# Two Helices on a Greasy Groove: Designing a Minibinder Against an ArsR-Family Regulator

The chemical problem here is a greasy surface with charged edges. The target is an ArsR family transcriptional regulator from Microbacterium, and the site is built mostly from its helices. Leu16, Leu18, Val23, Ile26, Leu90, Leu94, Leu97 and Phe101 offer oily contact, while Arg27, Arg31, Asp92 and Glu105 bring charge. A binder has to cover the first group without mishandling the second.

Target sequence: MSERNGLAIADVQRALGLSSVRVGIIRAAARGPVTAQDLMTELKVSRATLAPHTEALIAAGILVQQKDPTRAGARAGFNRLVWSVNPSVLADHLTVLSQSFSDGE

The starting design is a 74-residue minibinder that meets the site with two helices. In helix 1, Ile10, Met13 and Ile17 run along target Leu94, Ser98 and Phe101. In helix 2, Leu36, Leu40, Leu44 and Ala47 run from target Leu18 and Val23 to Pro87.

Starting design: SDEIEKMLKIMKMLAKIIEKLREQGGDGYIIRLIYLLLELAEALFEAMFRQANEEEDRARREREERERREREQQ

The predicted pose of the binder on its target:
């Protein structure tokens, strides 16, 4: 009975992951729309390292995937997609996490 | 503004968590957890700030278009 906004603490912990790579993805995408290449360059990681993190964040709704509006075309590839952070979803996850820590007060 | 109140509550809770963890003289995992939580709080600020700027820019463009139409009708 500790669920809020339909989010269980285990799901929140899984989505946030608390790894430096996953948190770095969230931070970069929070500043504005980023491509996979932007993330690989900034975080100094391979595409294979990014994939499980971006997939988890998209599944949680924290990252929003969209077509880059400046690159229209029939052959949109992975590098033509941009990711940004949904602040409402991120806030909901952080609320649940913070409340789980403050319950020991 | 529910989003702002939610953000302030989160920041207050994170500050309490961080202070409690510092007092415990944490090991490497706890110290790393503190820094990751601070990074997430910063990310939330950035995402909310970006969203607010986009809303302001949209509102300004709508006002300018409305003023342009009014001048054309004179």

Structures and outcomes alike are computed; nobody has measured how any of these changes affects binding. Each trial is compared with the incumbent, the best design so far.

## 1. Glu3Tyr/Ala47Gly

Trial 1 combines Glu3Tyr in helix 1 with Ala47Gly in helix 2, and the pair is predicted to be severely damaging. The incumbent stays. Glu3 rests on target Ser88, and Ala47 touches target Ala30, Val85 and Pro87; in the variant, neither position is placed with confidence. Glycine has no side chain to offer those three residues, which may contribute, but the two substitutions are not separated.

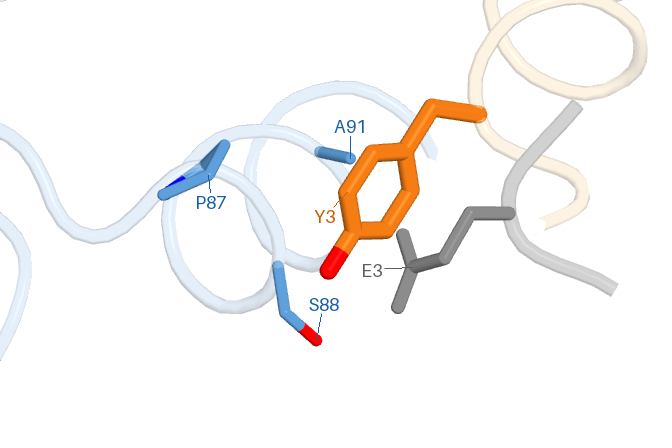
Close-up of Glu3Tyr near target Pro87, Ser88 and Ala91, with the old side chain gray, the new one orange and the target's residues blue. Throughout, dashed lines are the polar contacts of just the one model drawn; some don't hold up in repeat predictions, and the text doesn't count them.

## 2. Leu36Asn/Arg50Gly

Leu36Asn/Arg50Gly, both in helix 2, comes out far behind in the prediction, so the incumbent is kept. Leu36 covers target Leu18 and Val23, and Arg50 lies against target Gly32. The model loses its grip on both contacts. Asparagine is short and polar, probably a poor stand-in for leucine beside two greasy residues, though the loss of Arg50 could matter too.

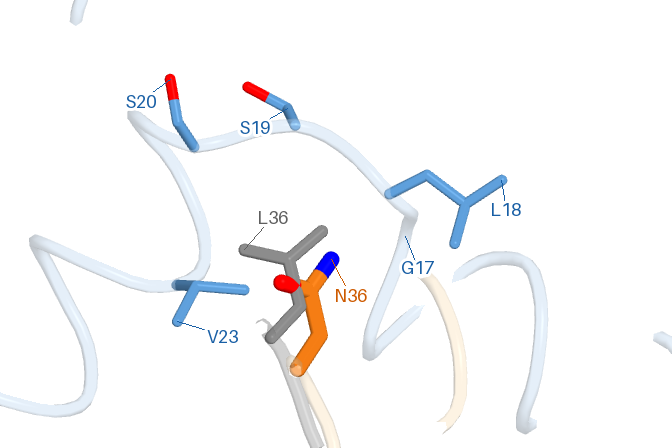
Close-up of Leu36Asn, with target Gly17, Leu18, Ser19, Ser20 and Val23.

## 3. Arg32His

Arg32His, at the start of helix 2, is predicted to be tolerated, with no real change either way; the incumbent stays. Arg32 only grazes target Leu18, Ser19 and Ser20, and His32 grazes Ser20 alone. With so little contact to begin with, the position probably has little to lose.

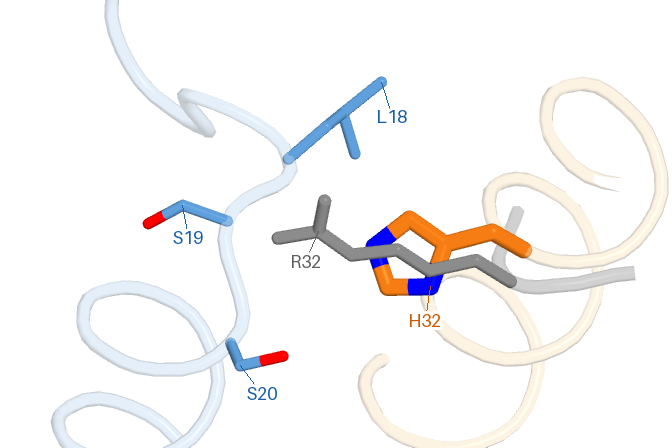
Close-up of Arg32His, with target Leu18, Ser19 and Ser20.

## 4. Ile10Phe/Ala43Phe/Leu44Phe/Ala47Thr

With Ile10Phe in helix 1 and Ala43Phe, Leu44Phe and Ala47Thr in helix 2, the variant is predicted to bind far more weakly. The incumbent holds. Ile10 meets target Leu94, Ala43 sits on Ile26 and Arg27, Leu44 spans Pro87, Leu90, Ala91 and Leu94, and Ala47 touches Ala30, Val85 and Pro87. None of these contacts is confidently kept. Three added aromatic rings may simply be too bulky, but no single substitution can be blamed.

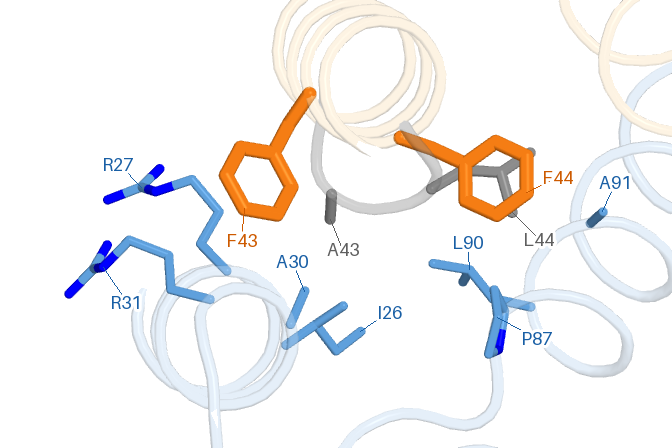
Close-up of Leu44Phe and Ala43Phe, with target Ile26, Arg27, Ala30, Arg31, Pro87, Leu90 and Ala91.

## 5. Ile10Leu/Ala47Met

Ile10Leu/Ala47Met is predicted to be damaging, plainly though not drastically, and the incumbent remains. Ile10 starts on target Leu94, and Ala47 on Ala30, Val85 and Pro87; the new side chains have no reliable placement. Both replacements are greasy, so polarity is not the issue. The contacts do not show which substitution hurts, or why.

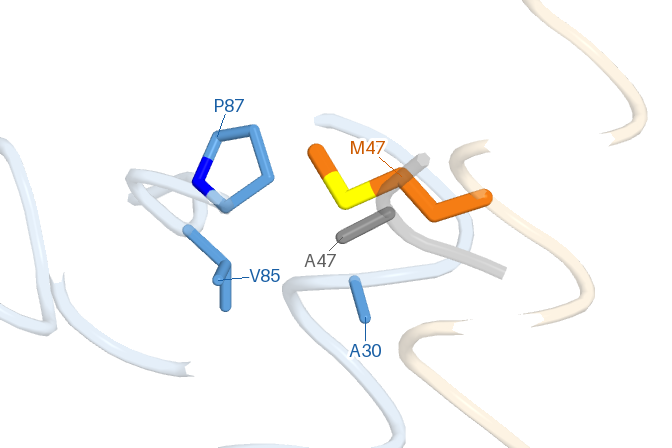
Close-up of Ala47Met, with target Ala30, Val85 and Pro87.

## 6. Glu3Gln/Lys6Arg/Tyr29Lys/Glu39Leu

Glu3Gln/Lys6Arg in helix 1 with Tyr29Lys/Glu39Leu in helix 2 is predicted to be advantageous, and this variant becomes the incumbent. Gln3 has a lighter touch on target Ser88 than Glu3 did. Arg6 keeps Lys6's contact with Ala91 and its salt bridge to Asp92, and now also lies against Asp92. Lys29 gains target Ile9, where Tyr29 had no lasting partner. Leu39 stays against Val23 and Arg27 but gives up Glu39's salt bridge to Arg27, and Leu40 loses Leu16. Gains and losses are mixed, so the contacts do not say which substitution helps.

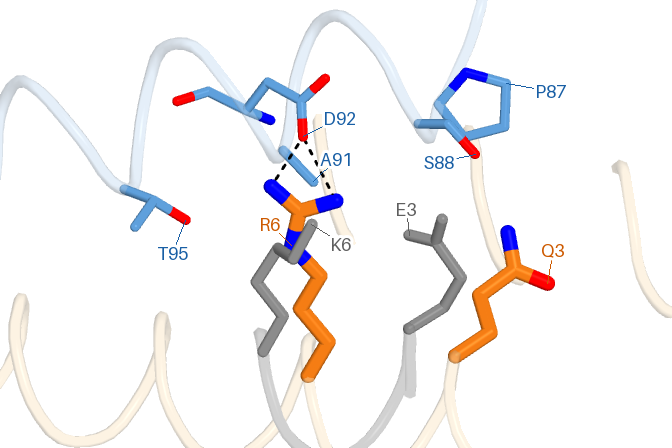
Close-up of Lys6Arg and Glu3Gln, with target Pro87, Ser88, Ala91, Asp92 and Thr95.

## 7. Leu33Phe/Leu36Ile/Leu40Arg/Leu44Asn

Four helix 2 substitutions, Leu33Phe/Leu36Ile/Leu40Arg/Leu44Asn, come out far behind in the prediction; the incumbent is unchanged. Leu33 only brushes target Phe101 and Leu36 covers Val23, while Leu40 spans Leu18, Val23, Ile26 and Leu94, and Leu44 spans Leu90, Ala91 and Leu94. All four lose a dependable position. Putting a charge at 40 and a polar group at 44, both amid greasy residues, is a likely cause, though the trial cannot divide the blame.

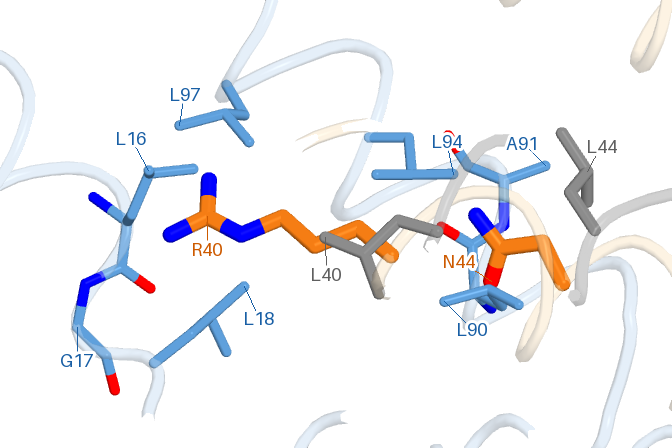
Close-up of Leu40Arg and Leu44Asn, laid onto the earlier design's pose, with target Leu16, Gly17, Leu18, Leu90, Ala91, Leu94 and Leu97.

## 8. Leu40His

Leu40His, a single substitution, is predicted to be severely damaging, and the incumbent stays. Leu40 sits in the middle of helix 2 against target Leu18, Val23, Ile26 and Leu94, and His40 has no trustworthy placement there. This time the effect belongs to one position: a polar ring probably suits this oily pocket badly.

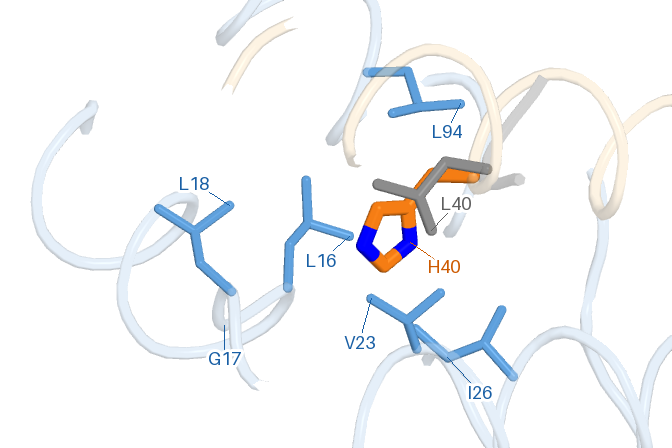
Close-up of Leu40His, with target Leu16, Gly17, Leu18, Val23, Ile26 and Leu94.

## 9. Ile17Arg/Leu36Arg

Ile17Arg in helix 1 and Leu36Arg in helix 2 together are predicted to bind far more tightly, and the pair is carried forward as the incumbent. Ile17 lay on target Ser98 and Phe101; Arg17 instead forms a salt bridge with Glu105 and a side-chain hydrogen bond to the backbone of Phe101. Leu36 touched Val23; Arg36 keeps that contact, adds Leu18 and Ser20, and its side chain hydrogen-bonds to the backbone of Leu18. Arginine is long, with a greasy stem and a charged end, which plausibly suits both places. The pose also shifts: Met7 gains Ala91, Ile10 trades Ala91 for Thr95 and Leu33 gains Leu18, while Arg6 loses its packing on Asp92 and Met13 loses Gln99. Credit therefore stays shared.

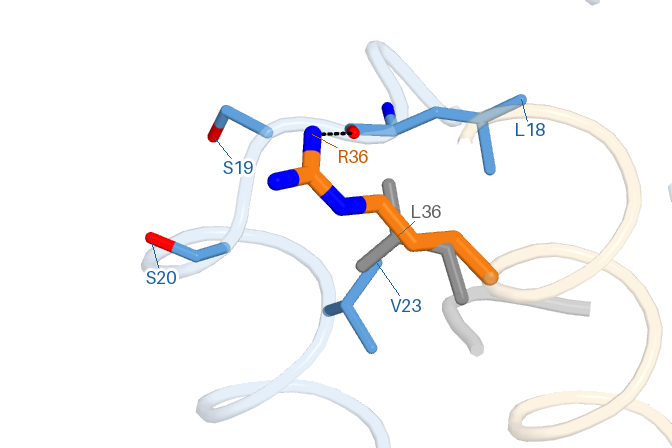
Close-up of Leu36Arg, with target Leu18, Ser19, Ser20 and Val23.

## 10. Leu40Lys

Leu40Lys is predicted to bind far more weakly, and the incumbent stands. In the current pose Leu40 rests on target Val23, Ile26 and Leu94, and Lys40 cannot be placed there with confidence. Lysine is long, like arginine, but its charge has no evident partner among those three greasy side chains.

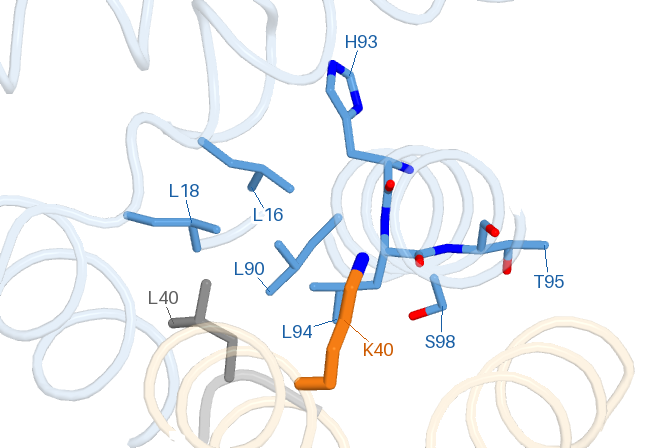
Close-up of Leu40Lys, laid onto the earlier design's pose, with target Leu16, Leu18, Leu90, His93, Leu94, Thr95 and Ser98.

## 11. Lys20Leu/Leu37Ala

Lys20Leu in helix 1 with Leu37Ala in helix 2 comes out level with the incumbent, which is kept. Lys20 gives up its salt bridge to target Glu105, and Leu20 finds no lasting partner. Ala37 merely skims Leu18, Leu94, Leu97 and Phe101, where Leu37 sat firmly on Leu97, Ser98 and Phe101. Leu39 also loses Arg27, and Leu44 loses Leu94. Leu14 gains Phe101, which may compensate in part, but the contacts do not fully explain so even a result.

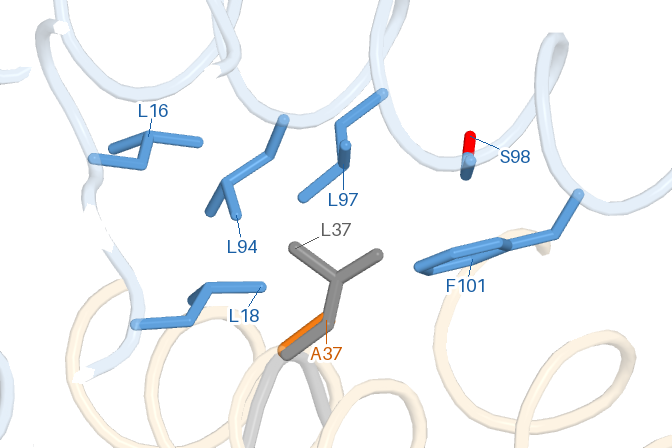
Close-up of Leu37Ala, with target Leu16, Leu18, Leu94, Leu97, Ser98 and Phe101.

## 12. Arg36His

Arg36His is predicted to be damaging, by a plain margin, so Arg36 remains in the incumbent. His36 keeps the side-chain hydrogen bond to the backbone of target Leu18 and the contacts with Leu18 and Val23, but loses Ser20. Leu33 gains Phe101, without rescuing the prediction. Histidine is shorter than arginine, which probably explains the lost reach.

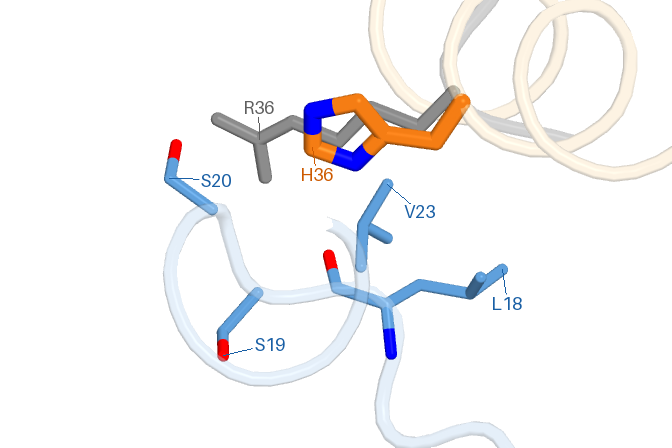
Close-up of Arg36His, with target Leu18, Ser19, Ser20 and Val23.

## 13. Ala47Met

Ala47Met, now on its own, is predicted to be advantageous, and Met47 joins the incumbent. Ala47 touches only target Ala30 in this pose; Met47 reaches Ala30, Val85 and Pro87, and the binder's Arg50 gains target Arg31. A longer greasy side chain likely covers more of this greasy corner. The same substitution belonged to a losing pair in trial 5, but there it came with Ile10Leu and in an earlier background.

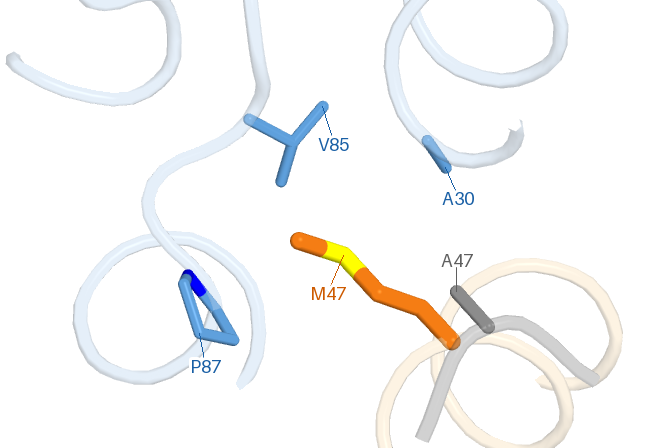
Close-up of Ala47Met, with target Ala30, Val85 and Pro87.

## 14. Ile10Gln/Leu37Ile/Leu44Arg/Met47Ile

Ile10Gln in helix 1 with Leu37Ile, Leu44Arg and Met47Ile in helix 2 is predicted to be severely damaging; the incumbent stays. Ile10 had target Thr95; Leu37 had Leu97, Ser98 and Phe101; Leu44 had Pro87, Leu90, Ala91 and Leu94; Met47 had Ala30, Val85 and Pro87. No confident placement survives at any of them. Arg44 puts a charge among greasy residues, a reasonable suspect but not an isolated one.

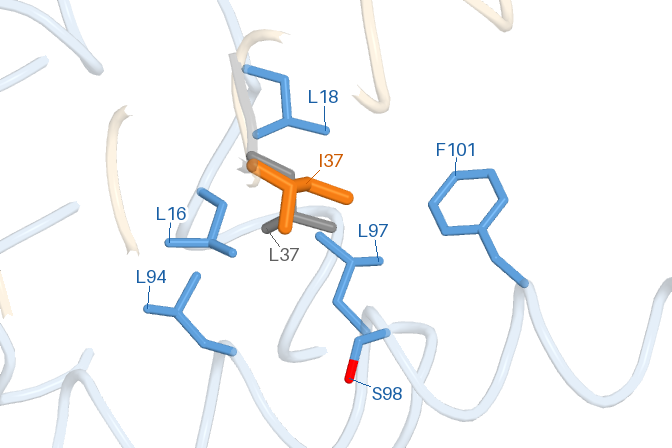
Close-up of Leu37Ile, with target Leu16, Leu18, Leu94, Leu97, Ser98 and Phe101.

## 15. Gln3Thr/Leu33Trp/Ile34Met/Leu39Arg

Gln3Thr in helix 1 with Leu33Trp, Ile34Met and Leu39Arg in helix 2 comes out far behind in the prediction, and the incumbent is retained. Thr3 swaps a faint touch on target Ser88 for one on Ala91. Trp33 has a weaker hold on Leu18 than Leu33, and Met34 loses Phe101. Arg39 still lies against Arg27, but now like charge faces like, a probable penalty. Met7, Ile10 and Leu14 gain Leu94, Ser98 and Phe101 respectively, while Met13 loses Ser102 and Leu37 loses Ser98. The four effects remain entangled.

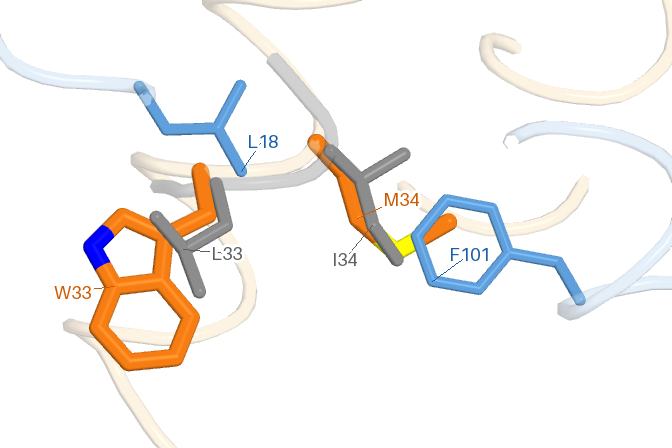
Close-up of Leu33Trp and Ile34Met, with target Leu18 and Phe101.

## 16. Leu33Tyr/Met48Leu

Leu33Tyr/Met48Leu, both in helix 2, is predicted to bind more weakly, and the incumbent stays. Yet Tyr33 keeps target Leu18 and adds Phe101, and Leu48 settles on Pro87, which Met48 only skimmed. Elsewhere, Ile10 gains Ser98 and Leu40 gains Leu18, Leu37 exchanges Ser98 for Leu18, and Arg36 loses Ser20. On balance contacts are gained, so they do not account for the decline.

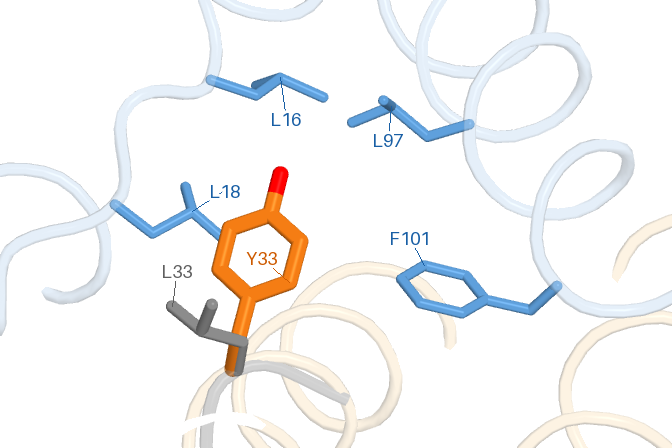
Close-up of Leu33Tyr, with target Leu16, Leu18, Leu97 and Phe101.

## 17. Ala41Thr

Ala41Thr in helix 2 is predicted to be tolerated, neither helping nor hurting, and the incumbent is unchanged. Ala41 makes slight contact with target Leu94, and so does Thr41. A small side chain replaces a small one at the margin of the interface, so an even result is unsurprising.

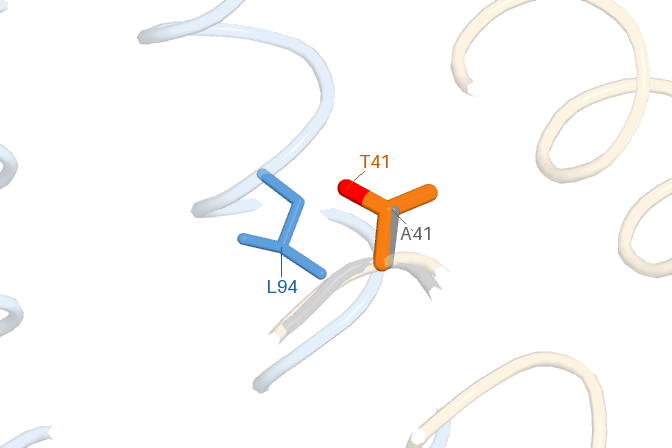
Close-up of Ala41Thr, with target Leu94.

## 18. Arg36Gln/Leu37Tyr/Leu40Met/Leu44Ile

Arg36Gln/Leu37Tyr/Leu40Met/Leu44Ile, all in helix 2, is predicted to be severely damaging, and the incumbent is retained. Gln36 keeps target Val23 but loses Leu18, Ser20 and the hydrogen bond. Tyr37 holds Leu97, gains Leu16 and gives up Ser98 and Phe101. Met40 trades Leu94 for Leu16, and Ile44 keeps only Leu90 and Ala91. Gln3 gains a hydrogen bond to Ser88, Arg6 gains Ala91 and Ile10 gains Leu94, while Met13 loses Ser102. The shorter, uncharged Gln36 probably contributes, but the shares cannot be separated.

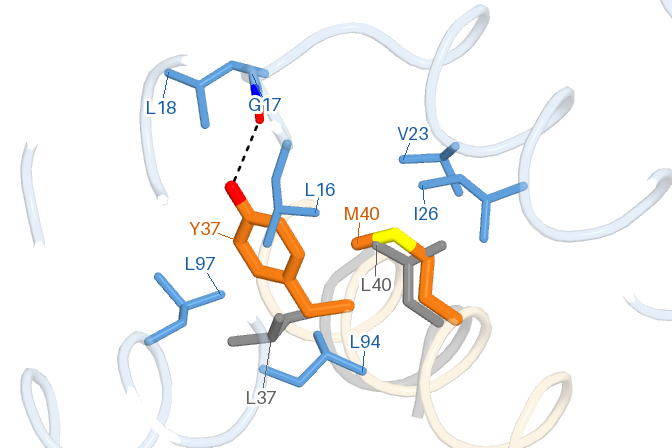
Close-up of Leu37Tyr and Leu40Met, with target Leu16, Gly17, Leu18, Val23, Ile26, Leu94 and Leu97.

The overall best is therefore the variant from trial 13, predicted to bind far more tightly than the starting design. It carries Glu3Gln, Lys6Arg, Ile17Arg, Tyr29Lys, Leu36Arg, Glu39Leu and Ala47Met.

Final design: SDQIERMLKIMKMLAKRIEKLREQGGDGKIIRLIYRLLLLAEALFEMMFRQANEEEDRARREREERERREREQQ

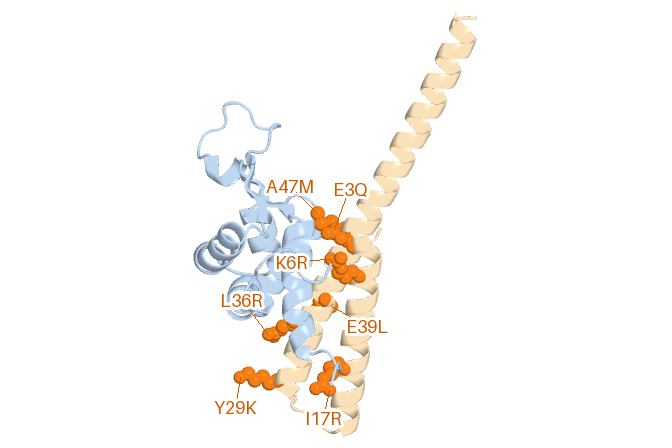
The whole final complex, target pale blue and binder pale orange, with the side chains that differ from the start as orange spheres.

## What this target wants from a binder

The predictions favor a greasy core in helix 2. Position 40 is the clearest case: it wants leucine against target Val23, Ile26 and Leu94, since histidine and lysine each fail there alone. Leu44, over Pro87, Leu90, Ala91 and Leu94, looks similar, but every replacement there came in a group. Position 47 favors methionine, which reaches Ala30, Val85 and Pro87 and wins on its own in the later background.

Position 36 favors arginine, long enough to touch Leu18, Ser20 and Val23 while hydrogen-bonding to Leu18's backbone; histidine alone is worse. Arg17, close to Glu105, arrived with Arg36, so its own share is unknown. At 39, leucine sits in a winning group and arginine, facing target Arg27, in a losing one, which hints against positive charge there.

What to avoid, then, is polarity or charge in the greasy center and, more tentatively, extra aromatic bulk at 10, 33, 43 and 44, which appears only in losing groups. Positions 32 and 41, at the margins, tolerate the changes tried and are predicted to offer little to gain or lose.